# Tuning an antibody Fv against an SCP2 domain protein

The target was an SCP2 sterol-binding domain-containing protein from unclassified Candidatus Dadabacteria.

Target sequence: MLKDRLHIGFSETAEEEWNLIREKIGNGIELPLPDSGRWFEATLDGDNIKIEGAKLNVRPIMINPPETITFEDFKKVVDIYPDILKGGVQMMSGKLELQKTMTNFKYIFMLIYSLV

Starting Fv, with the heavy chain (HC) and light chain (LC) each numbered sequentially: VH: EVQLLESGGGLVQPGGSLRLSCAASGFTFSNYEMSWVRQAPGKGLEWVSSISDDGSDIYYADSVKGRFTISRDNSKNTLYLQMNSLRAEDTAVYYCARGYDGKRDIRNGYDVWGQGTTVTVSS VL: QAVLTQPASLSASPGASASLTCTLRSGINVRLYRIYWYQQKPGSPPQYLLRYFFDFSKQQGSGVPSRFSGSKDASANAGILLISGLQSEDEADYYCMIAHRKSHVFGGGTKLTVL

Co-folded model of the target and the binder:
Amino acid sequence: MLKDRLHIGFSETAEEEWNLIREKIGNGIELPLPDSGRWFEATLDGDNIKIEGAKLNVRPIMINPPETITFEDFKKVVDIYPDILKGGVQMMSGKLELQKTMTNFKYIFMLIYSLV
Amino acid sequence: EVQLLESGGGLVQPGGSLRLSCAASGFTFSNYEMSWVRQAPGKGLEWVSSISDDGSDIYYADSVKGRFTISRDNSKNTLYLQMNSLRAEDTAVYYCARGYDGKRDIRNGYDVWGQGTTVTVSS
Amino acid sequence: QAVLTQPASLSASPGASASLTCTLRSGINVRLYRIYWYQQKPGSPPQYLLRYFFDFSKQQGSGVPSRFSGSKDASANAGILLISGLQSEDEADYYCMIAHRKSHVFGGGTKLTVL
């Protein structure tokens, strides 16, 4: 994990972690939501990541249409919450404002937490 | 006040059948996934089967597939387990347990258990 | 290999702390799972203690004292139940559980003795 993600190197670090996540997604991966018992599937969708209800795990998320995660969405989360890339967890409740305006925040969090 | 009460256990010969019931009270039964968990004498806990809040999703442990049938009647607040082709290894205390709150999407990890009903399969 | 492995027994003194481990099988990443913990005393049904996913996604069971807490040791691929300020009434069997695929899986249980 890199320590100084708030500089220009941080942007390069975010791209490096984005590419690592995309590599680990491969043909698709299922992850749980941090705040419920439901599971989602992440798949590669061009330069983006597509989020749908899980197929292998019980109680998939109920979303329609599928959510999309762009690198810009990913970088926005990383830029504000650098602790996520360290594998540590801050009190996420104190940082809920981005979560209110960014519907795919929780999926980005679980991709980072689980794969980085 | 939230209660689960199992009944229907007893002594049965191998190859026989029993039907277990679990009466629920003090909560909205139709909101919850329900499960059967068993414990053989002197052994640990073993999950047997689960059924979703509306009965549309049903899961079984490999050890009971094809022999046991879980069901529920939401109008009677009752969970059932039909056990056929019973074997000696099915001897256990059978617990009814309340699971996932499907309406609120709240992960309740078997937060309410019954006292259990004893099934003995012996020749 | 079992999906969840718990040590068969553990002993600790009154007032001390006990750390009960629940190790997931290689290939099943503890980071992805809510770890549920149950206490069972002889002749009684199990009782729900708590669940732990991470520090902002956890739940204490109703009436369960705060001296019971959950955590994870990712390097050991394990869930942890910590019981601090041990009391004689904490002598019991302890089970962990996860929901994995379409199954619920219990560990083999740990018998905690308070000496």

All structures and binding outcomes described here were computed, not measured.

## LC R31Y + LC R101S

The first mutant replaced arginines in CDR-L1 and CDR-L3 with tyrosine and serine. What they had touched was unknown, because the starting Fv could not be placed reliably on the target. The prediction flagged a possible affinity loss, so the starting design remained the parent sequence. The mutant's placement was also uncertain, leaving no contacts to explain the drop.

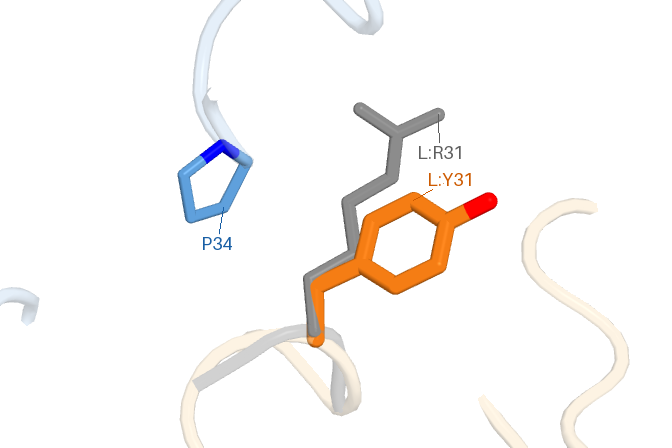
LC R31Y near target Pro34, with the old side chain in gray, the new one in orange and the target in blue. Each close-up shows one of several predicted models, with close polar atoms joined by dashes; the discussion ignores those that don't recur across predictions.

## HC Y100H + LC F54Y

These swaps exchanged rings in CDR-H3 and CDR-L2, at positions with no established contacts. Carrying both, the binder was predicted to bind about like the parent sequence, and neither was kept. With the docking still unsettled, the tie said little about either position.

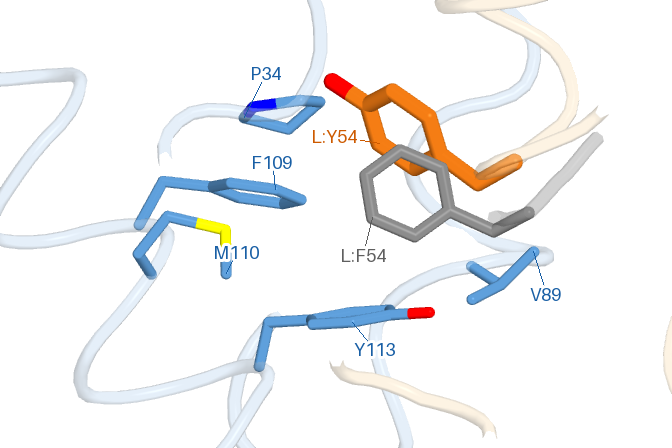
LC F54Y beside target Pro34, Phe109 and Tyr113.

## LC F53M + LC S57F

Here CDR-L2 lost a phenylalanine at one position and gained one in place of a small serine. Neither old residue had a known partner. Modelled binding deteriorated versus the parent sequence, and the pair was dropped. No trustworthy pose emerged to show why.

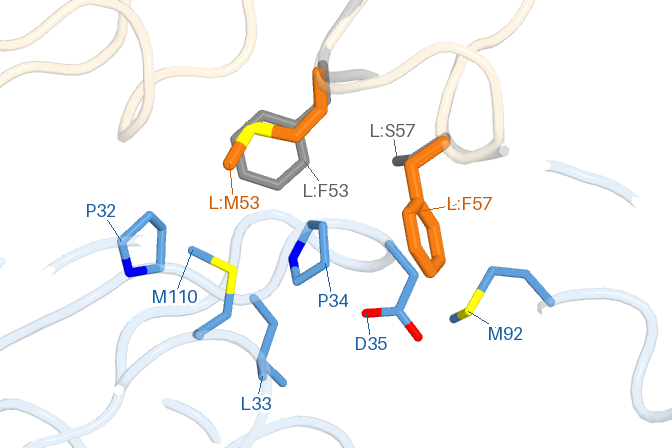
LC F53M + LC S57F near target Pro32 through Asp35, Met92 and Met110.

## LC F53E + LC S57D

The same two residues, their contacts still undefined, became acidic, adding negative charge to CDR-L2. My read on the prediction: probably a loss in affinity. The parent sequence stayed, and the geometry was too uncertain to blame charge or the missing ring.

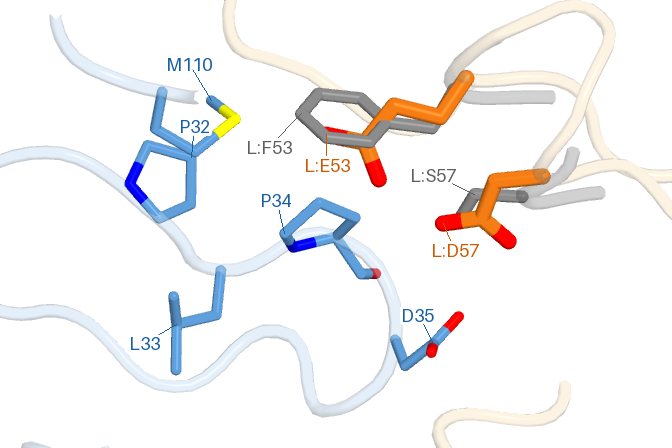
LC F53E + LC S57D near target Pro32 through Asp35 and Met110.

## LC F56V + LC K102D

This mutant shrank a hydrophobic side chain in CDR-L2 and reversed a charge in CDR-L3, again without known contacts to go on. It showed a predicted affinity loss and was set aside. The Fv still had no dependable orientation, so the cause remained open.

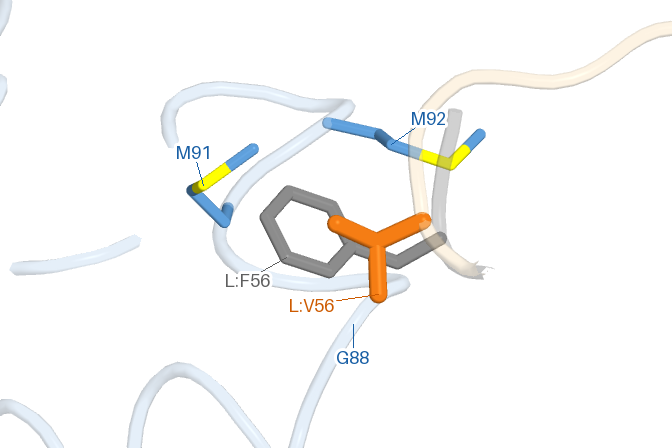
LC F56V near target Gly88, Met91 and Met92, with the old binder laid onto the new pose.

## HC G102Y

A CDR-H3 glycine with no assignable contacts became tyrosine. The effect on predicted binding was strongly favorable, and HC G102Y joined the parent sequence.

The complex now took on a confident pose, with HC Tyr102 resting against target Arg59. Aromatic rings suit arginine, offering a flat face to its charged end and aliphatic stem. Replacing glycine may also have restricted the loop's motion, and either effect could have helped the Fv settle.

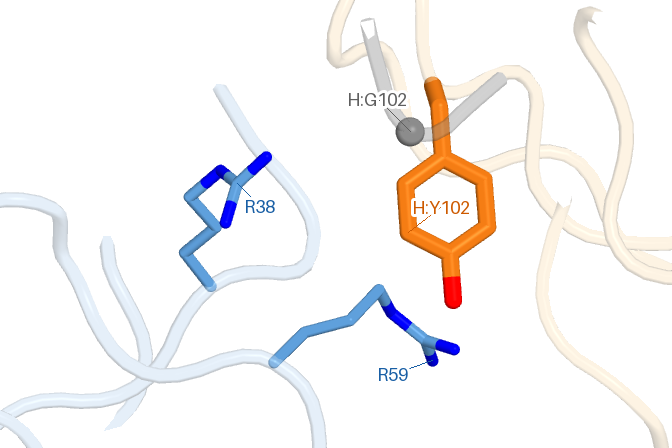
HC G102Y beside target Arg38 and Arg59.

## LC F54M + LC F56Y

Two CDR-L2 phenylalanines changed together. LC Phe54 had nestled against target Pro34, Met92, Phe109 and Tyr113, while LC Phe56 had touched target Gly88. The prediction flagged a possible loss of affinity, and neither swap was retained.

LC Met54 kept the old partners except Met92. LC Tyr56 met target Met92 and Ser93, hydrogen bonding to the former's backbone. Despite some extra packing nearby, HC Tyr102 left target Arg59 and LC Arg34 lost its bond to target Leu33. The local gains may have come at the cost of shifting the Fv.

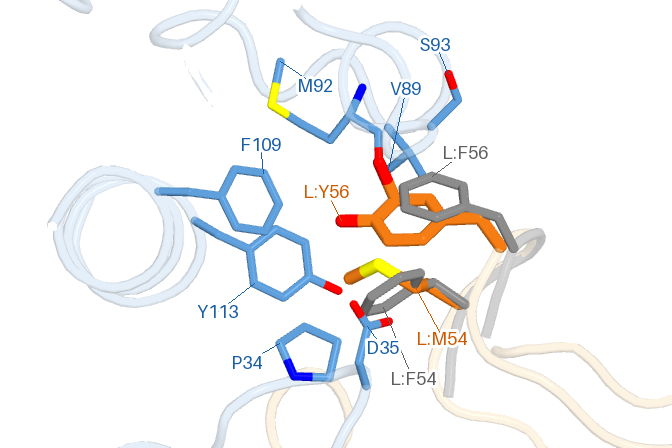
LC F54M + LC F56Y among target Pro34, Met92, Ser93, Phe109 and Tyr113, with the old binder laid onto the new pose.

## LC R31H

Histidine replaced LC Arg31, which had reached from CDR-L1 to hydrogen bond with the backbone of target Tyr113, in a helix. Carrying this swap, the binder was expected to bind far worse than the parent sequence, so arginine stayed.

The mutant could no longer be docked with confidence. Histidine is shorter and usually neutral, and probably could not reproduce a bond that helped orient the Fv.

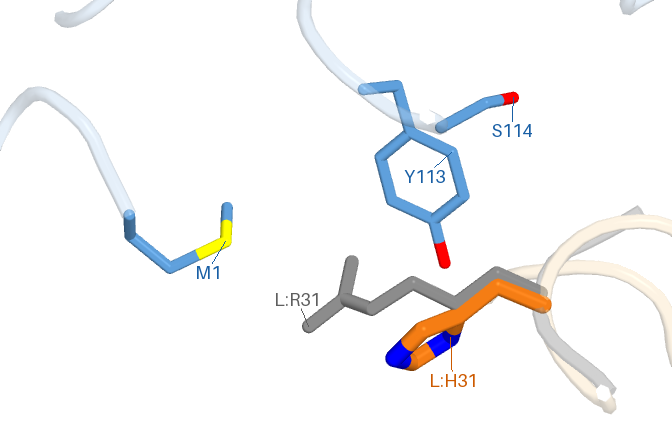
LC R31H near target Tyr113 and Ser114, with the mutant laid onto the earlier pose.

## HC Y100F + LC F56L

HC Tyr100, which had lain against target Gly37 and Arg59, lost its hydroxyl. LC Phe56, next to target Gly88, became leucine. Computed binding deteriorated sharply versus the parent sequence, and both swaps were discarded.

The pose became unreliable again. The HC hydroxyl, the LC ring or both may have mattered, but this pairing could not separate them.

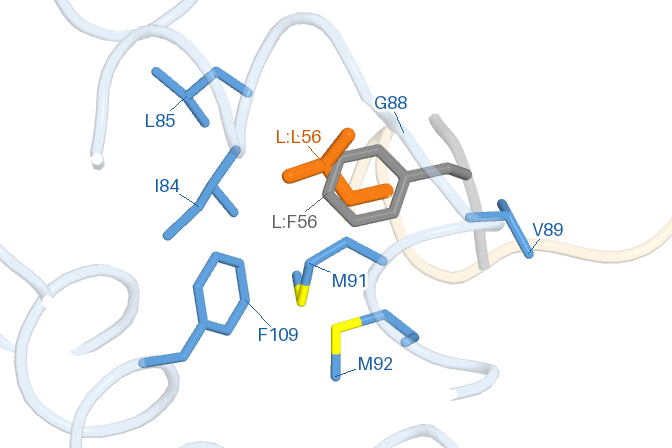
LC F56L among target Gly88, Val89, Met91 and Met92.

## LC R34H + LC K102F

In CDR-L1, LC Arg34 had hydrogen bonded to the target backbone at Leu33, Pro34 and Ser36. In CDR-L3, LC Lys102 had leaned on target Val58. My read on the modelled swaps to histidine and phenylalanine: probably a gain in affinity. Both entered the parent sequence.

LC His34 sat against target Pro34 and bonded to its backbone, while LC Phe102 spread across target Leu56, Asn57 and Val58. HC Tyr100 and HC Arg107 picked up bonds to the target Ser36 backbone, although some packing elsewhere disappeared. Broader coverage by phenylalanine and a snug fit for histidine were both plausible reasons, but neither swap was tested alone.

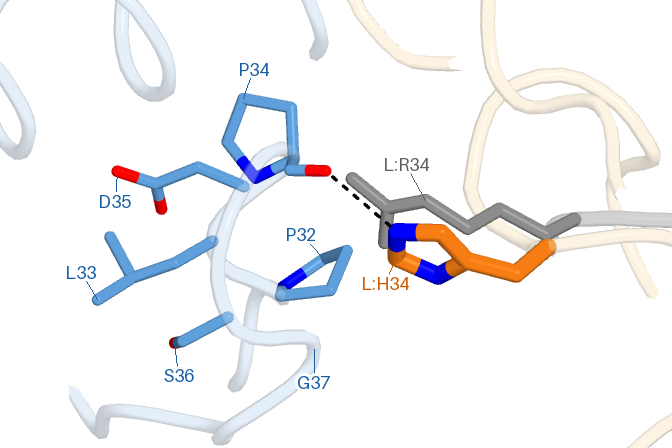
LC R34H beside the target stretch from Pro32 to Gly37.

## HC R107Y + LC A99I

Tyrosine replaced HC Arg107 in CDR-H3, which had touched target Ser36 and Gly37 and bonded to the Ser36 backbone. Isoleucine replaced LC Ala99 in CDR-L3, which had no consistent target contact. The mutant showed a predicted affinity gain and became the parent sequence.

The contacts did not explain this well. HC Tyr107 only grazed target Ser36 and Arg59, and LC Ile99 just brushed target Val58 and Arg59. The new side chains may have braced the binder's own loops, or removing a positive charge may have helped near target Arg38 and Arg59.

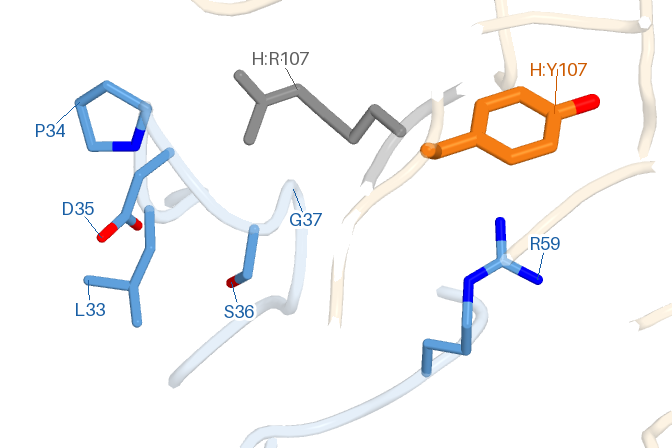
HC R107Y near target Ser36, Gly37 and Arg59.

## HC D105I + HC Y107R

HC Asp105, which had formed a salt bridge with target Arg38, became isoleucine. HC Tyr107, in light contact with target Ser36 and Arg59, reverted to arginine. The effect on modelled binding was severely detrimental, and the parent sequence was unchanged.

HC Ile105 touched target Asp35 instead, and HC Arg107 only skimmed target Asp35 through Arg38. HC Tyr102 lost target Arg59, and LC Ser57 stopped packing against target Pro34. Removing an acid while adding a base probably suited this arginine-bearing surface poorly.

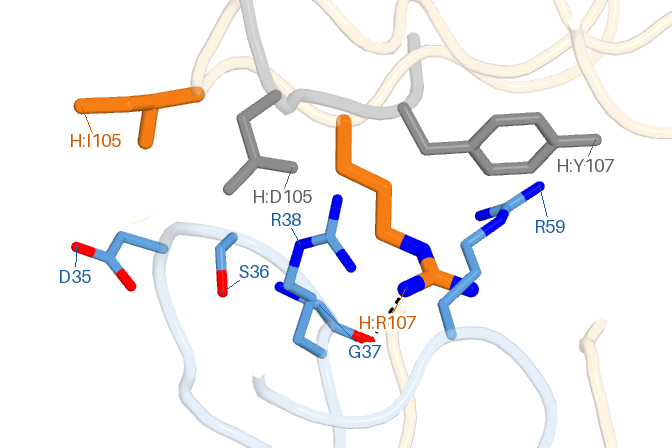
HC D105I + HC Y107R near target Asp35, Arg38 and Arg59, with the old binder laid onto the new pose.

## LC F54T

Threonine took the place of LC Phe54, whose ring had sat among target Pro34, Phe109 and Tyr113. The prediction flagged a possible affinity loss, so phenylalanine was retained.

LC Thr54 reached only Tyr113. LC His34 also lost its bond to target Pro34, and HC Asp105 its packing against target Arg38. A small polar residue probably could not fill this hydrophobic patch.

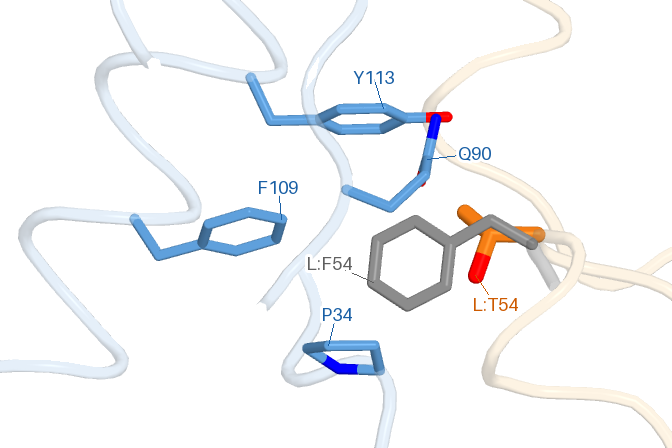
LC F54T facing target Pro34, Phe109 and Tyr113.

## LC R31Y + LC Y33F

Both swaps fell in CDR-L1, where LC Arg31 had packed against target Tyr113 and bonded to its backbone, and LC Tyr33 had rested on target Trp39. Carrying the pair, the binder was predicted to bind worse than the parent sequence, and it went no further.

Each new ring kept its packing partner, but the Tyr113 bond vanished, as did the one from LC His34 to target Pro34. Lost backbone bonds were a likely cause, though a role for the LC Tyr33 hydroxyl could not be excluded.

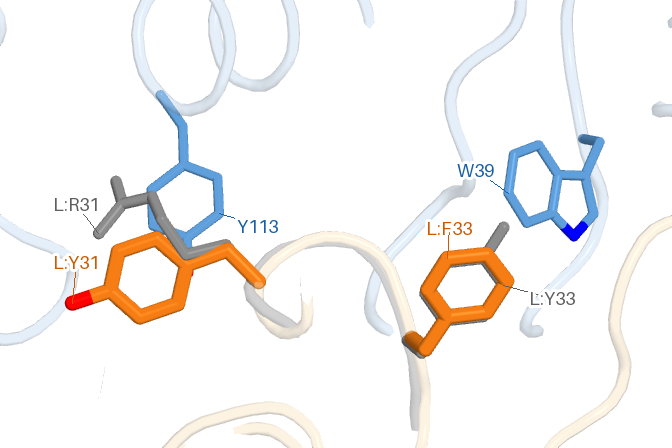
LC R31Y + LC Y33F with target Trp39 and Tyr113.

## LC L32W + LC F102V

LC Leu32, tucked against target Leu31, Pro32 and Ser114, grew into tryptophan. LC Phe102, spanning target Leu56 through Val58, shrank to valine. Predicted binding deteriorated steeply versus the parent sequence, which stayed in place.

LC Trp32 added contacts with target Met110 and Tyr113, whereas LC Val102 held only Val58. Hydrogen bonds from HC Tyr100 to target Ser36 and from LC Arg101 to target Asn57 broke, and HC Tyr102 left target Arg59. Tryptophan may have wedged the Fv out of position, valine may have loosened its grip, or both.

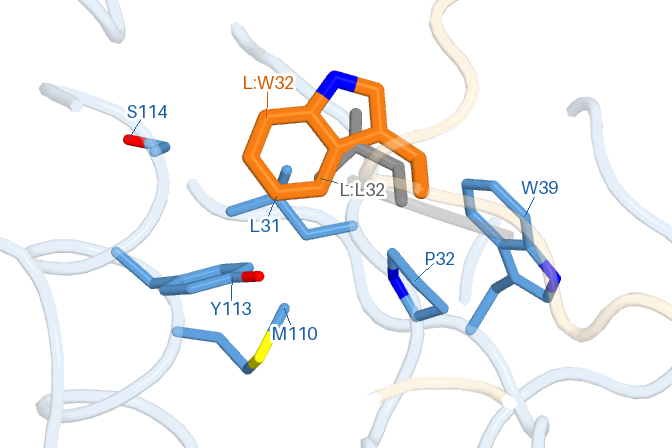
LC L32W among target Leu31, Pro32, Met110, Tyr113 and Ser114.

## LC S57F

Phenylalanine replaced LC Ser57, which had touched target Pro34 and hydrogen bonded to its backbone. My read on the computed result: probably a large loss in affinity. Serine stayed.

The ring reached target Pro34, Lys106 and Phe109 but could not supply the bond. Although contacts formed elsewhere, CDR-H3 lost its bond to target Ser36, and HC Tyr102 parted from target Arg59. The extra bulk likely disturbed how the whole Fv sat.

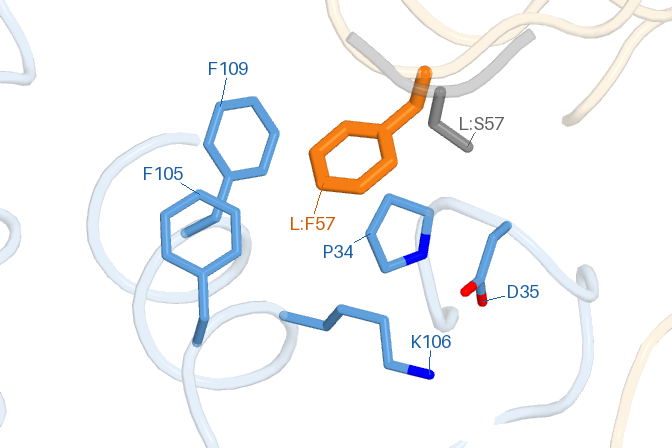
LC S57F near target Pro34, Lys106 and Phe109, with the old binder laid onto the new pose.

## LC R31V + LC S57K

Valine and lysine replaced LC Arg31 and LC Ser57, which had bonded to the target backbone at Tyr113 and Pro34, respectively. The mutant showed a predicted affinity loss and was not carried forward.

LC Val31 still touched target Tyr113, and LC Lys57 lay along target Pro34 and Asp35, forming a salt bridge with the latter. That bridge apparently did not make up for the missing backbone bonds.

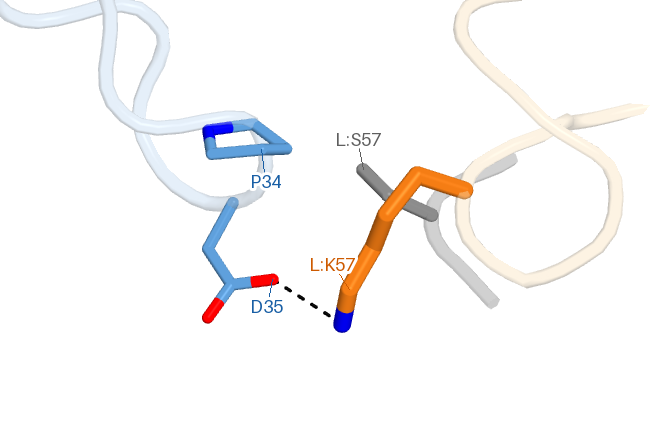
LC S57K beside target Pro34 and Asp35.

## The resulting design

The best design carried HC G102Y + HC R107Y + LC R34H + LC A99I + LC K102F. It was predicted to bind far better than the start, with a confidently modelled interface.

Final sequence: VH: EVQLLESGGGLVQPGGSLRLSCAASGFTFSNYEMSWVRQAPGKGLEWVSSISDDGSDIYYADSVKGRFTISRDNSKNTLYLQMNSLRAEDTAVYYCARGYDYKRDIYNGYDVWGQGTTVTVSS VL: QAVLTQPASLSASPGASASLTCTLRSGINVRLYHIYWYQQKPGSPPQYLLRYFFDFSKQQGSGVPSRFSGSKDASANAGILLISGLQSEDEADYYCMIIHRFSHVFGGGTKLTVL

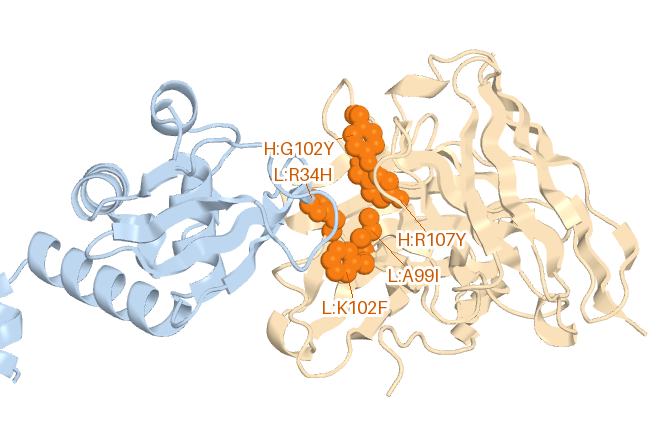
The final complex, with the target in pale blue, the binder in pale orange and side chains that differ from the start as orange spheres.

## What this target wanted from a binder

Around target Arg38 and Arg59, the predictions favored acids and aromatics. HC Asp105 paired with Arg38 and HC Glu33 with Arg59, while HC Tyr100 and HC Tyr102 packed against the latter. Only HC G102Y improved predicted binding as a lone swap. HC Tyr107 and LC Ile99 were favored together, despite little direct contact.

Hydrophobic patches favored well-fitted, mostly aromatic side chains. LC Phe53 and LC Phe54 covered the area around target Pro34 and Tyr113, LC Phe56 met target Val89 and Met92, and LC Phe102 and HC Tyr59 shared target Val58. LC Leu32 fitted against target Leu31 and Pro32, and LC Tyr33 against target Trp39.

Exposed target backbone favored hydrogen bonding partners of suitable reach: long LC Arg31 for Tyr113, compact LC His34 and LC Ser57 for Pro34, and HC Tyr100 for Ser36.

The predictions argued against replacing LC Arg31, shrinking LC Phe54 or enlarging LC Ser57. Paired swaps also cautioned against a more positive CDR-H3, and against bulk at LC 32 combined with a smaller LC 102. Extra local contacts repeatedly failed to help when HC Tyr102 lost its hold on target Arg59.